# Design review: a minibinder against 7,8-dihydroneopterin aldolase

The binder covers a patch of bacterial 7,8-dihydroneopterin aldolase where exposed leucines on β-strands lie among charged side chains, bordered by a loop that follows a proline. All structures and binding outcomes here are computed predictions, and none comes from an experiment.

Target sequence: MRDQPLDEIQIRDLLLRCVIGINDWERDIKQDVLINVTLYADLSAACASDHITDTIDYFTLCERISAHVEGSEHLLVEAMAEHLAGLCLEDPRVVRCRVSVEKPGALRFAQSVGVAIHRSRD

Starting binder, a helical design of 65 residues: SDEFIARIGDEKLRSLLKLRRRVEKAEARGEDDPEAWDEVQRRFASMSEEDKAEYLRLANAVKHQ

The predicted pose of the binder on its target:
């Protein structure tokens, strides 16, 4: 068991558009999705060395998240979130992640609806 | 609607919602407007948390008019 909290890398409020949802009217239109990601990792090597190879390539991760979402037609935000978590965990230095996918304006009287999932390497 | 957006008092939010509407109208014509969408993303990312929340609230109100 680890004795100290992990460091965090955050991709915050990534606004994308894609086809998402189970209703027939949703299958032919793009909707906004709001993505939030936290990667949990030990960043001490990068903090000490100032070398890019000692950190997680979150720029490329953000591009891959964007490409997947914008090209996807998931029925469920849960399925989208699961796929994004898989992307987050590809770098073995990522111990855990939190992935949040929201649909702004999907419900008449709610600001958004969505899910947040947590996934660990083991 | 266009009329609802025109009545929004905050110029920054009104301008952003108009730009987003242009993207939607292009999509309805079977077209893409990637430069307009890129600009929506850039503006949204630069907004305060308060402004982001208000944008999402207003976008919801427009959608359900």
């Amino acid at each position: 068991m680890r004795d100290q909290p992990l460091d965090e890398i955050q991709i915050r409020d990534l606004l994308l558009r894609c086809v998402i949802g189970i209703n027939d009217w949703e299958r032919d239109i793009k909707q906004d999705v709001l993505i939030n990601v936290t990667l949990y990792a030990d960043l001490s090597a990068a903090c000490a060395s100032d070398h890019i190879t000692d950190t997680i390539d979150y720029f490329t991760l953000c591009e891959r998240i964007s490409a997947h979402v914008e090209g996807s037609e998931h029925l469920l935000v849960e399925a989208m979130a699961e796929h994004l978590a898989g992307l987050c965990l590809e770098d073995p230095r990522v111990v855990r992640c939190r992935v949040s996918v929201e649909k702004p304006g999907a419900l008449r009287f709610a600001q958004s609806v969505g899910v947040a999932i947590h996934r660990s390497r083991d | 609607s266009d009329e609802f957006i025109a009545r929004i008092g905050d110029e920054k939010l009104r301008s952003l919602l108009k730009l987003r509407r242009r993207v939607e109208k292009a999509e309805a014509r079977g077209e893409d407007d990637p430069e307009a969408w890129d600009e929506v993303q850039r503006r949204f990312a630069s907004m305060s948390e308060e402004d982001k929340a208000e944008y999402l609230r207003l976008a919801n109100a427009v959608k359900h008019q």

Each mutant is built on the incumbent, the best design so far, and its substitutions carry forward only if it takes over that role.

## The strands and the neighboring loop

The first mutant puts arginine in place of binder Gln41, which hydrogen-bonds from helix 3 to the backbone of target Leu15. On the matter of this substitution, predicted binding is unaffected. Arginine rests against Leu15 without the hydrogen bond, suggesting that the bond itself is dispensable.

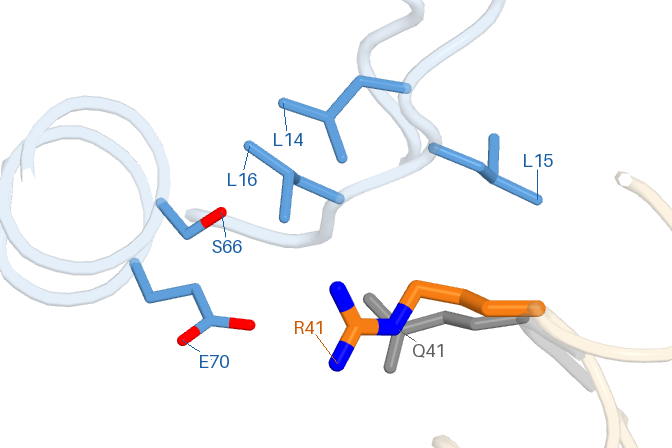
Arginine in place of Gln41 near target Leu15, Leu16 and Glu70, with the old side chain gray, the new one orange and target residues blue. In every panel, a dashed line is a polar contact in that particular model; the text counts only contacts that most of the models share.

On helix 4, alanine takes the place of Asn60, which lies against target Gly105. The substitution is predicted to enhance affinity, and this mutant becomes the incumbent. Alanine only grazes Gly105, so the gain may come from its preference for helices or from removing a polar group beside the loop.

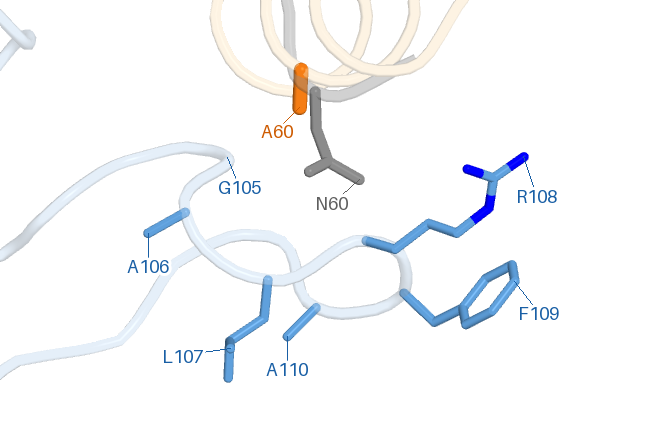
Alanine in place of Asn60, beside the target segment from Gly105 to Ala110.

Next is histidine in place of Arg20, a helix 2 residue that forms a salt bridge with target Asp32 but sits near the positive target Arg17. Modelled engagement with the target likely intensifies, and the histidine is kept. It hydrogen-bonds to both residues and nestles against Asp32, probably relieving charge repulsion while still supplying a polar partner.

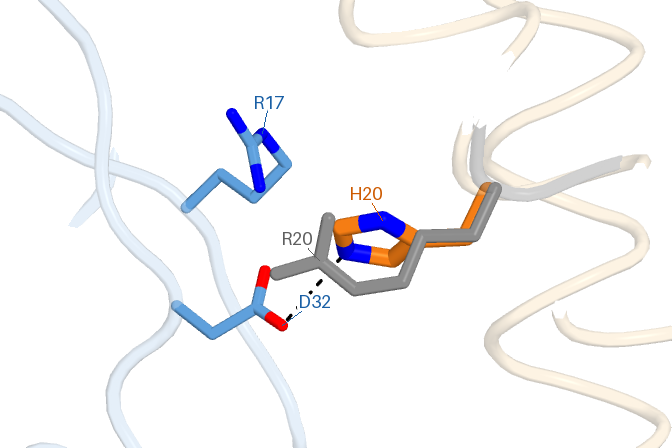
Histidine in place of Arg20, with target Arg17 and Asp32.

Tyrosine goes in place of binder His64, which in the incumbent hydrogen-bonds to the backbone of target Gly105 and leans on target Arg108. Predicted binding is essentially unchanged. Tyrosine makes the same contacts, so either polar ring seems to serve.

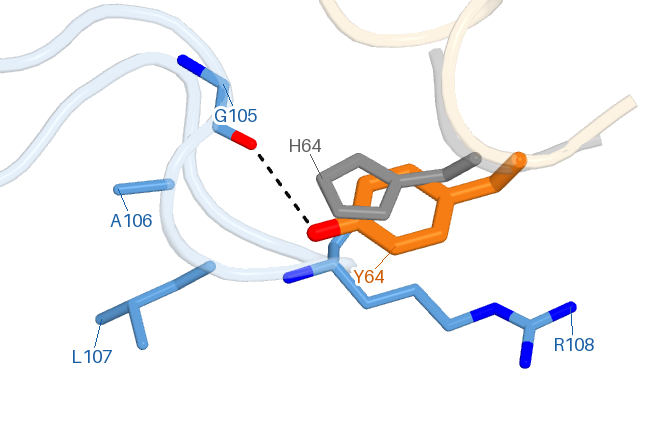
Tyrosine in place of His64, beside target Gly105 through Arg108.

## The charged flanks

One mutant combines arginine in place of Glu24 with methionine in place of Glu27. Binder Glu24 only brushes target Arg17, while Glu27 forms a salt bridge with it and touches target Lys30. The pair is predicted to be strongly affinity-reducing. Arg24 pairs with target Asp32, Met27 keeps only the Lys30 contact, and binder His20 loses its bond to Arg17 and its close fit against Asp32. Removing negative charge around Arg17 is a plausible cause, though the blame cannot be divided between the substitutions.

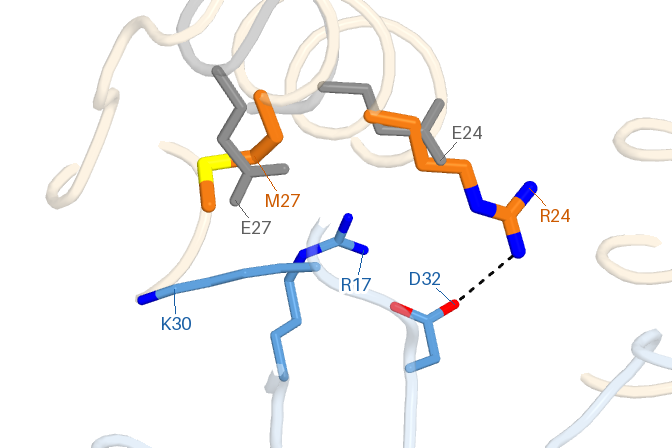
Arginine in place of Glu24 and methionine in place of Glu27, with target Arg17, Lys30 and Asp32.

Aspartate in place of that same Glu27 comes with glutamine in place of Leu56, which sits against target Pro104. Engagement likely remains steady in the model. Asp27 keeps the Arg17 salt bridge but leaves Lys30, Gln56 still meets Pro104, and binder Val23 now reaches Arg17. Charge may matter more than length at position 27.

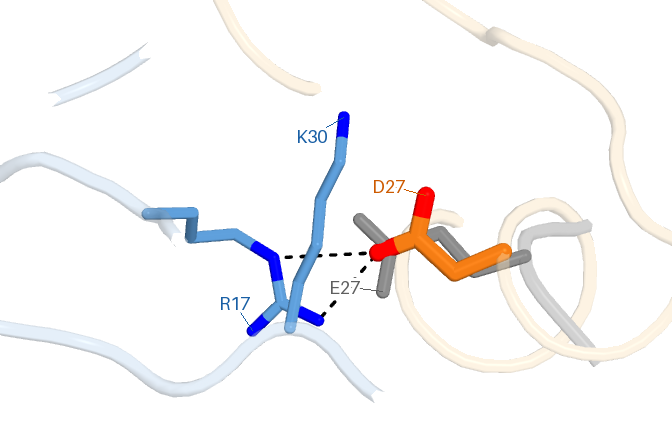
Aspartate in place of Glu27, with target Arg17 and Lys30.

Helix 4 receives serine in place of Lys52 and proline in place of Arg57. Lys52 lies along target Asp13 in a salt bridge, whereas Arg57 has no stable target partner. Predicted binding suffers badly. Ser52 hardly reaches Asp13, Pro57 skims target Gln111, and binder His20 loses its bond to target Arg17. The missing salt bridge, a helix distorted by proline, or both could be responsible.

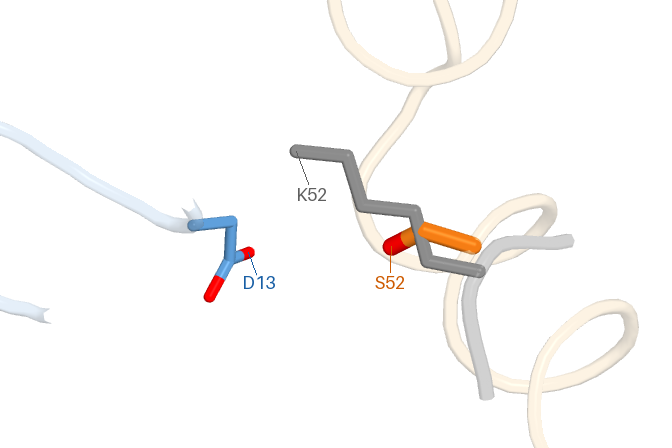
Serine in place of Lys52, with target Asp13.

## The strand surface around target Arg17

Tryptophan goes in place of both His20 and the binder's own Asp32. His20 links target Arg17 and target Asp32, while binder Asp32, in a loop, grazes target Lys30. The combination is predicted to reduce affinity. Trp20 retains only the hydrogen bond to target Asp32, and Trp32 finds no lasting contact. The larger ring may fit poorly at position 20, but its effect is not isolated.

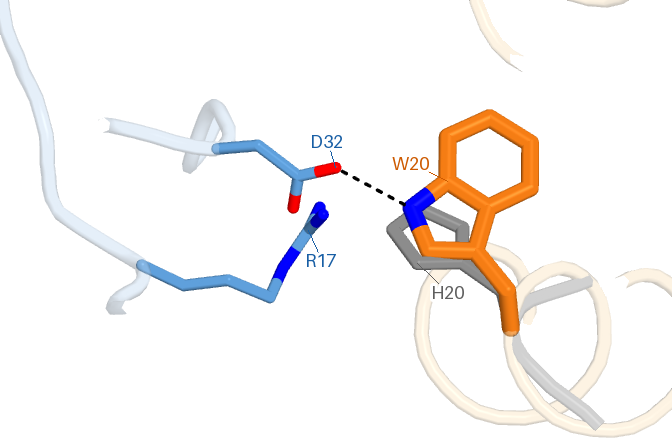
Tryptophan in place of His20, with target Arg17 and Asp32.

Tyrosine in place of His20 changes that linking residue alone. This mutant's computed engagement likely fades. Tyrosine reproduces the histidine's contacts, while distant binder His64 comes away from target Arg108. The local contacts do not explain the result, although a longer side chain might shift how the binder sits.

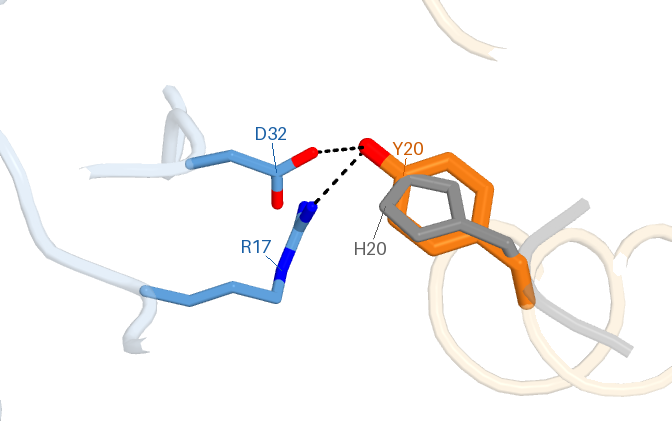
Tyrosine in place of His20, with target Arg17 and Asp32.

On helix 3, lysine takes the place of Trp37, whose ring spreads over target Leu15, Leu16 and Arg17. Binding is predicted to suffer. Lysine makes no stable target contact, although binder Glu27 settles against Arg17. A flexible, positive side chain is probably a poor cover for leucines next to an arginine.

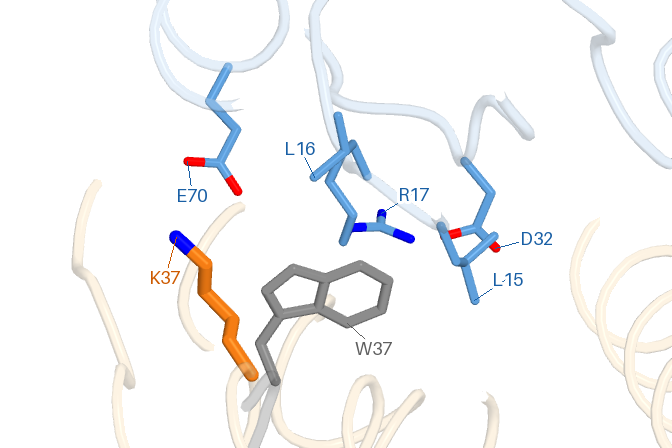
Lysine in place of Trp37, with target Leu15, Leu16 and Arg17.

## The binder's outer surface and the interface rim

Lysine in place of Ser1 and glutamate in place of Lys12 alter binder positions with no steady hold on the target. The pair is predicted to be affinity-enhancing, and both join the incumbent. Neither new residue engages the target, so the contacts offer no explanation, and neither substitution can be credited alone.

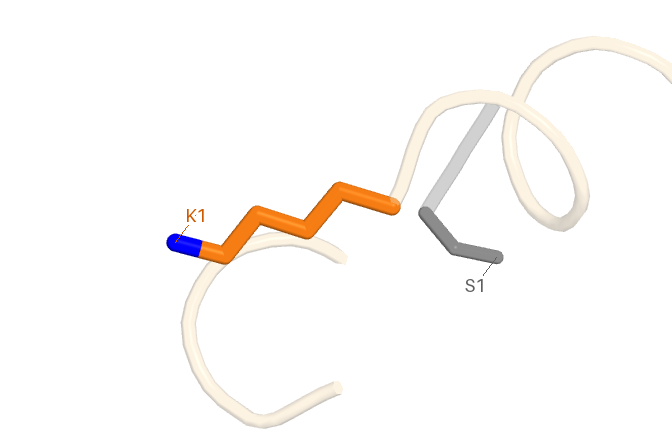
Lysine in place of Ser1, with no target residue near enough to be drawn.

Leucine in place of Arg21 accompanies glutamine in place of Lys63. Binder Arg21 has no regular target partner, and Lys63 by now hydrogen-bonds to target Gln31. Predicted engagement likely holds steady. Leu21 remains unengaged, while Gln63 bonds to the backbone of target Lys30. Among other shifts, binder His64 trades target Gly105 and Arg108 for target Trp25, and binder Ala60 closes on Gly105. Gains and losses may cancel.

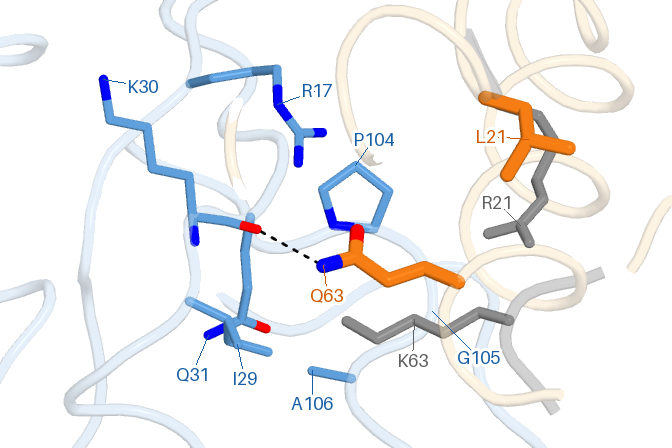
Leucine in place of Arg21 and glutamine in place of Lys63, with target residues including Arg17, Lys30, Gln31 and Gly105.

Isoleucine goes in place of binder Glu24, at the edge of target Arg17. On this substitution, predicted binding suffers. Isoleucine is just as peripheral, but binder His20 loses its Arg17 bond and its fit against target Asp32, and binder His64 loses its bond to target Gly105. Added packing by binder Glu27 and Leu56 apparently does not compensate. Both mutants lacking Glu24 disturb His20, which suggests that this glutamate supports it indirectly.

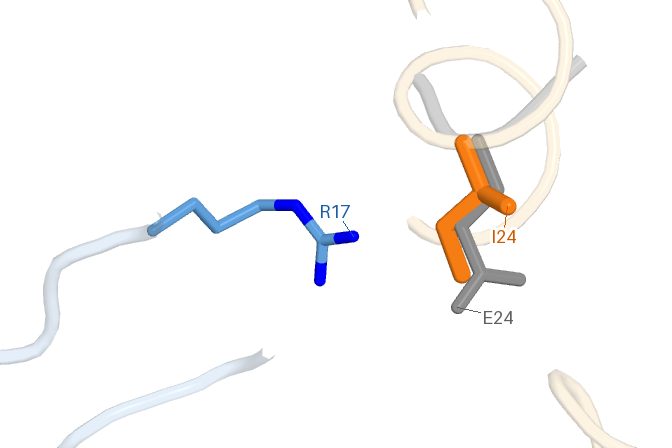
Isoleucine in place of Glu24, with target Arg17.

Aspartate takes the place of binder Ala53, which lightly touches target Gln111. The prediction is affinity-neutral. Aspartate has equally little contact, though binder Leu56 now meets Gln111, so this position appears to have room for a charge.

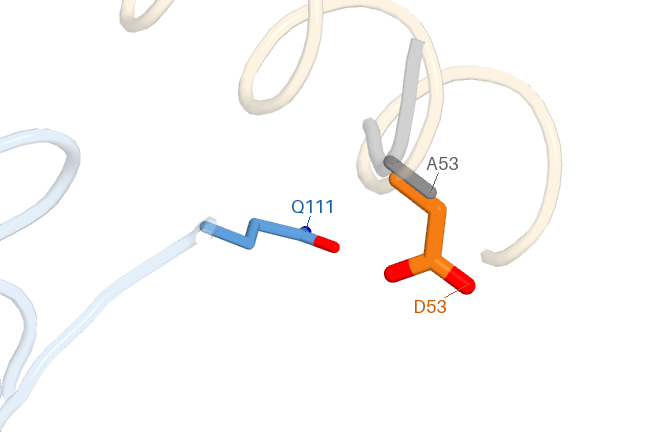
Aspartate in place of Ala53, with target Gln111.

Glutamine in place of Lys18 changes a helix 2 residue without a consistent target contact. Modelled engagement likely stays level. Glutamine also stays clear of the target, which probably accounts for the indifference.

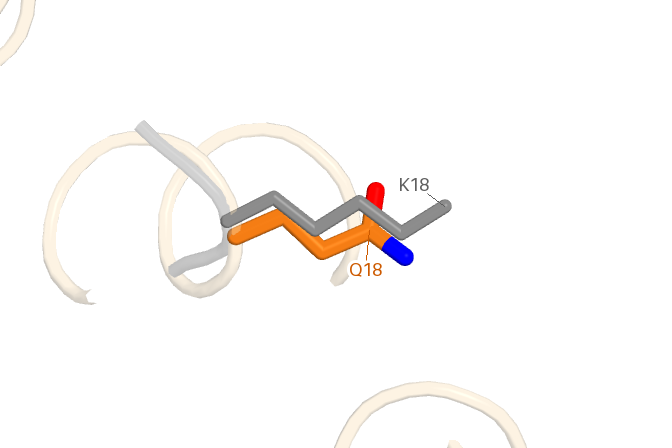
Glutamine in place of Lys18, with no target residue close enough to show.

## Polar contacts from helices 3 and 4

Leucine goes in place of Gln41, the binder's hydrogen-bond partner for the backbone of target Leu15. Predicted binding weakens. Leucine lies against Leu15, and binder Glu24, Glu27 and Leu56 gain contacts, but His20 and His64 lose their packing against target Asp32 and Arg108 respectively. Since arginine gives up the same hydrogen bond at no predicted cost, the position may prefer a long polar side chain to a branched hydrophobic one.

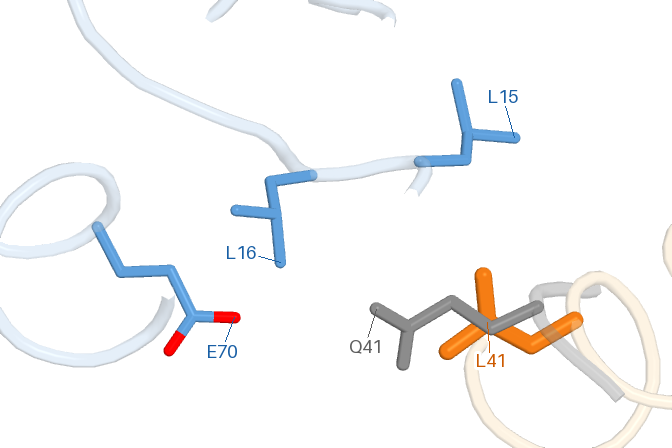
Leucine in place of Gln41, with target Leu15, Leu16 and Glu70.

Phenylalanine takes the place of binder Lys63, which hydrogen-bonds to target Gln31. The substitution is computed to be affinity-reducing. The ring rests on target Trp25 instead. Lysine and glutamine both find a hydrogen bond here, and aromatic contact seems an inadequate replacement.

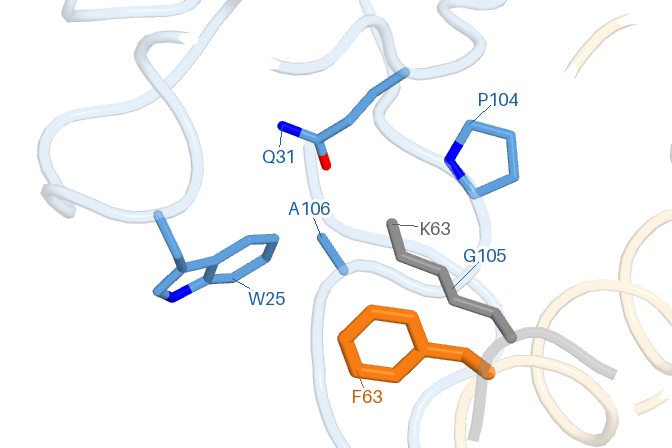
Phenylalanine in place of Lys63, with target Trp25, Gln31 and Pro104 through Ala106.

Lysine in place of Glu49 is paired with aspartate in place of Ala53. Binder Glu49 forms a salt bridge with target Arg12 but lies near the negative target Asp13, and Ala53 brushes target Gln111. Predicted engagement likely remains steady. Lys49 has no lasting target contact, and Asp53 still only skims Gln111. Losing an attraction and a repulsion together may leave the balance unchanged.

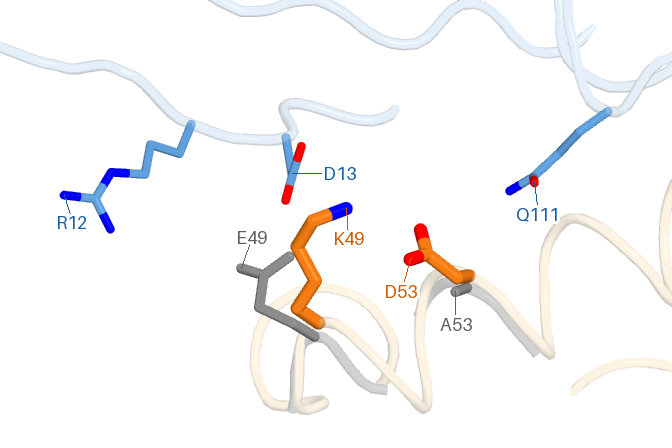
Lysine in place of Glu49 and aspartate in place of Ala53, with target Arg12, Asp13 and Gln111.

## The whole interface

The best design carries alanine in place of Asn60, histidine in place of Arg20, lysine in place of Ser1 and glutamate in place of Lys12. It is predicted to bind far better than the starting design, and its interface is modelled with confidence.

Final sequence: KDEFIARIGDEELRSLLKLHRRVEKAEARGEDDPEAWDEVQRRFASMSEEDKAEYLRLAAAVKHQ

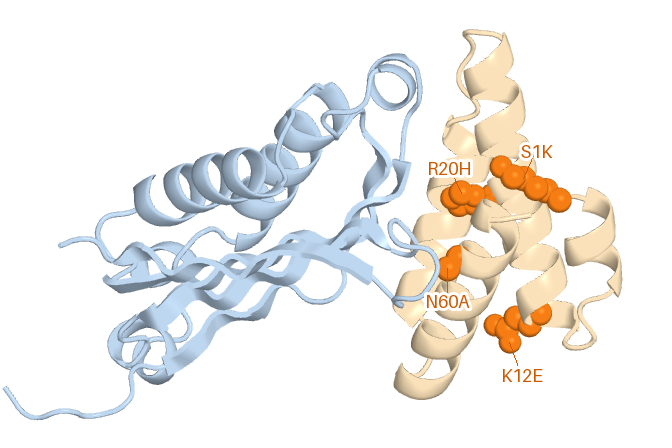
The final complex, with the target pale blue, the binder pale orange and side chains that differ from the start as orange spheres.

The predictions favor an aromatic center, with binder Trp37 over target Leu15, Leu16 and Arg17. Binder Phe44 covers target Leu15 and Leu34, although no mutant tests it. On helix 2, they favor a compact histidine at position 20 between target Arg17 and Asp32, accompanied by Glu24 and an acidic residue at 27. Position 41 on helix 3 does best long and polar.

Along helix 4, the predictions favor alanine at 60, a hydrogen-bonding side chain at 63 and either histidine or tyrosine at 64. The salt bridge from Lys52 to target Asp13 looks worth keeping, though its loss is never tested alone. Binder positions 18, 21, 49, 53 and 56 tolerate the substitutions tried.

The predictions disfavor arginine or larger rings at binder position 20, lysine at 37, and hydrophobic replacements at 24, 41 and 63. The largest predicted losses come from stripping both acids beside target Arg17, and from removing Lys52 while placing a proline in helix 4.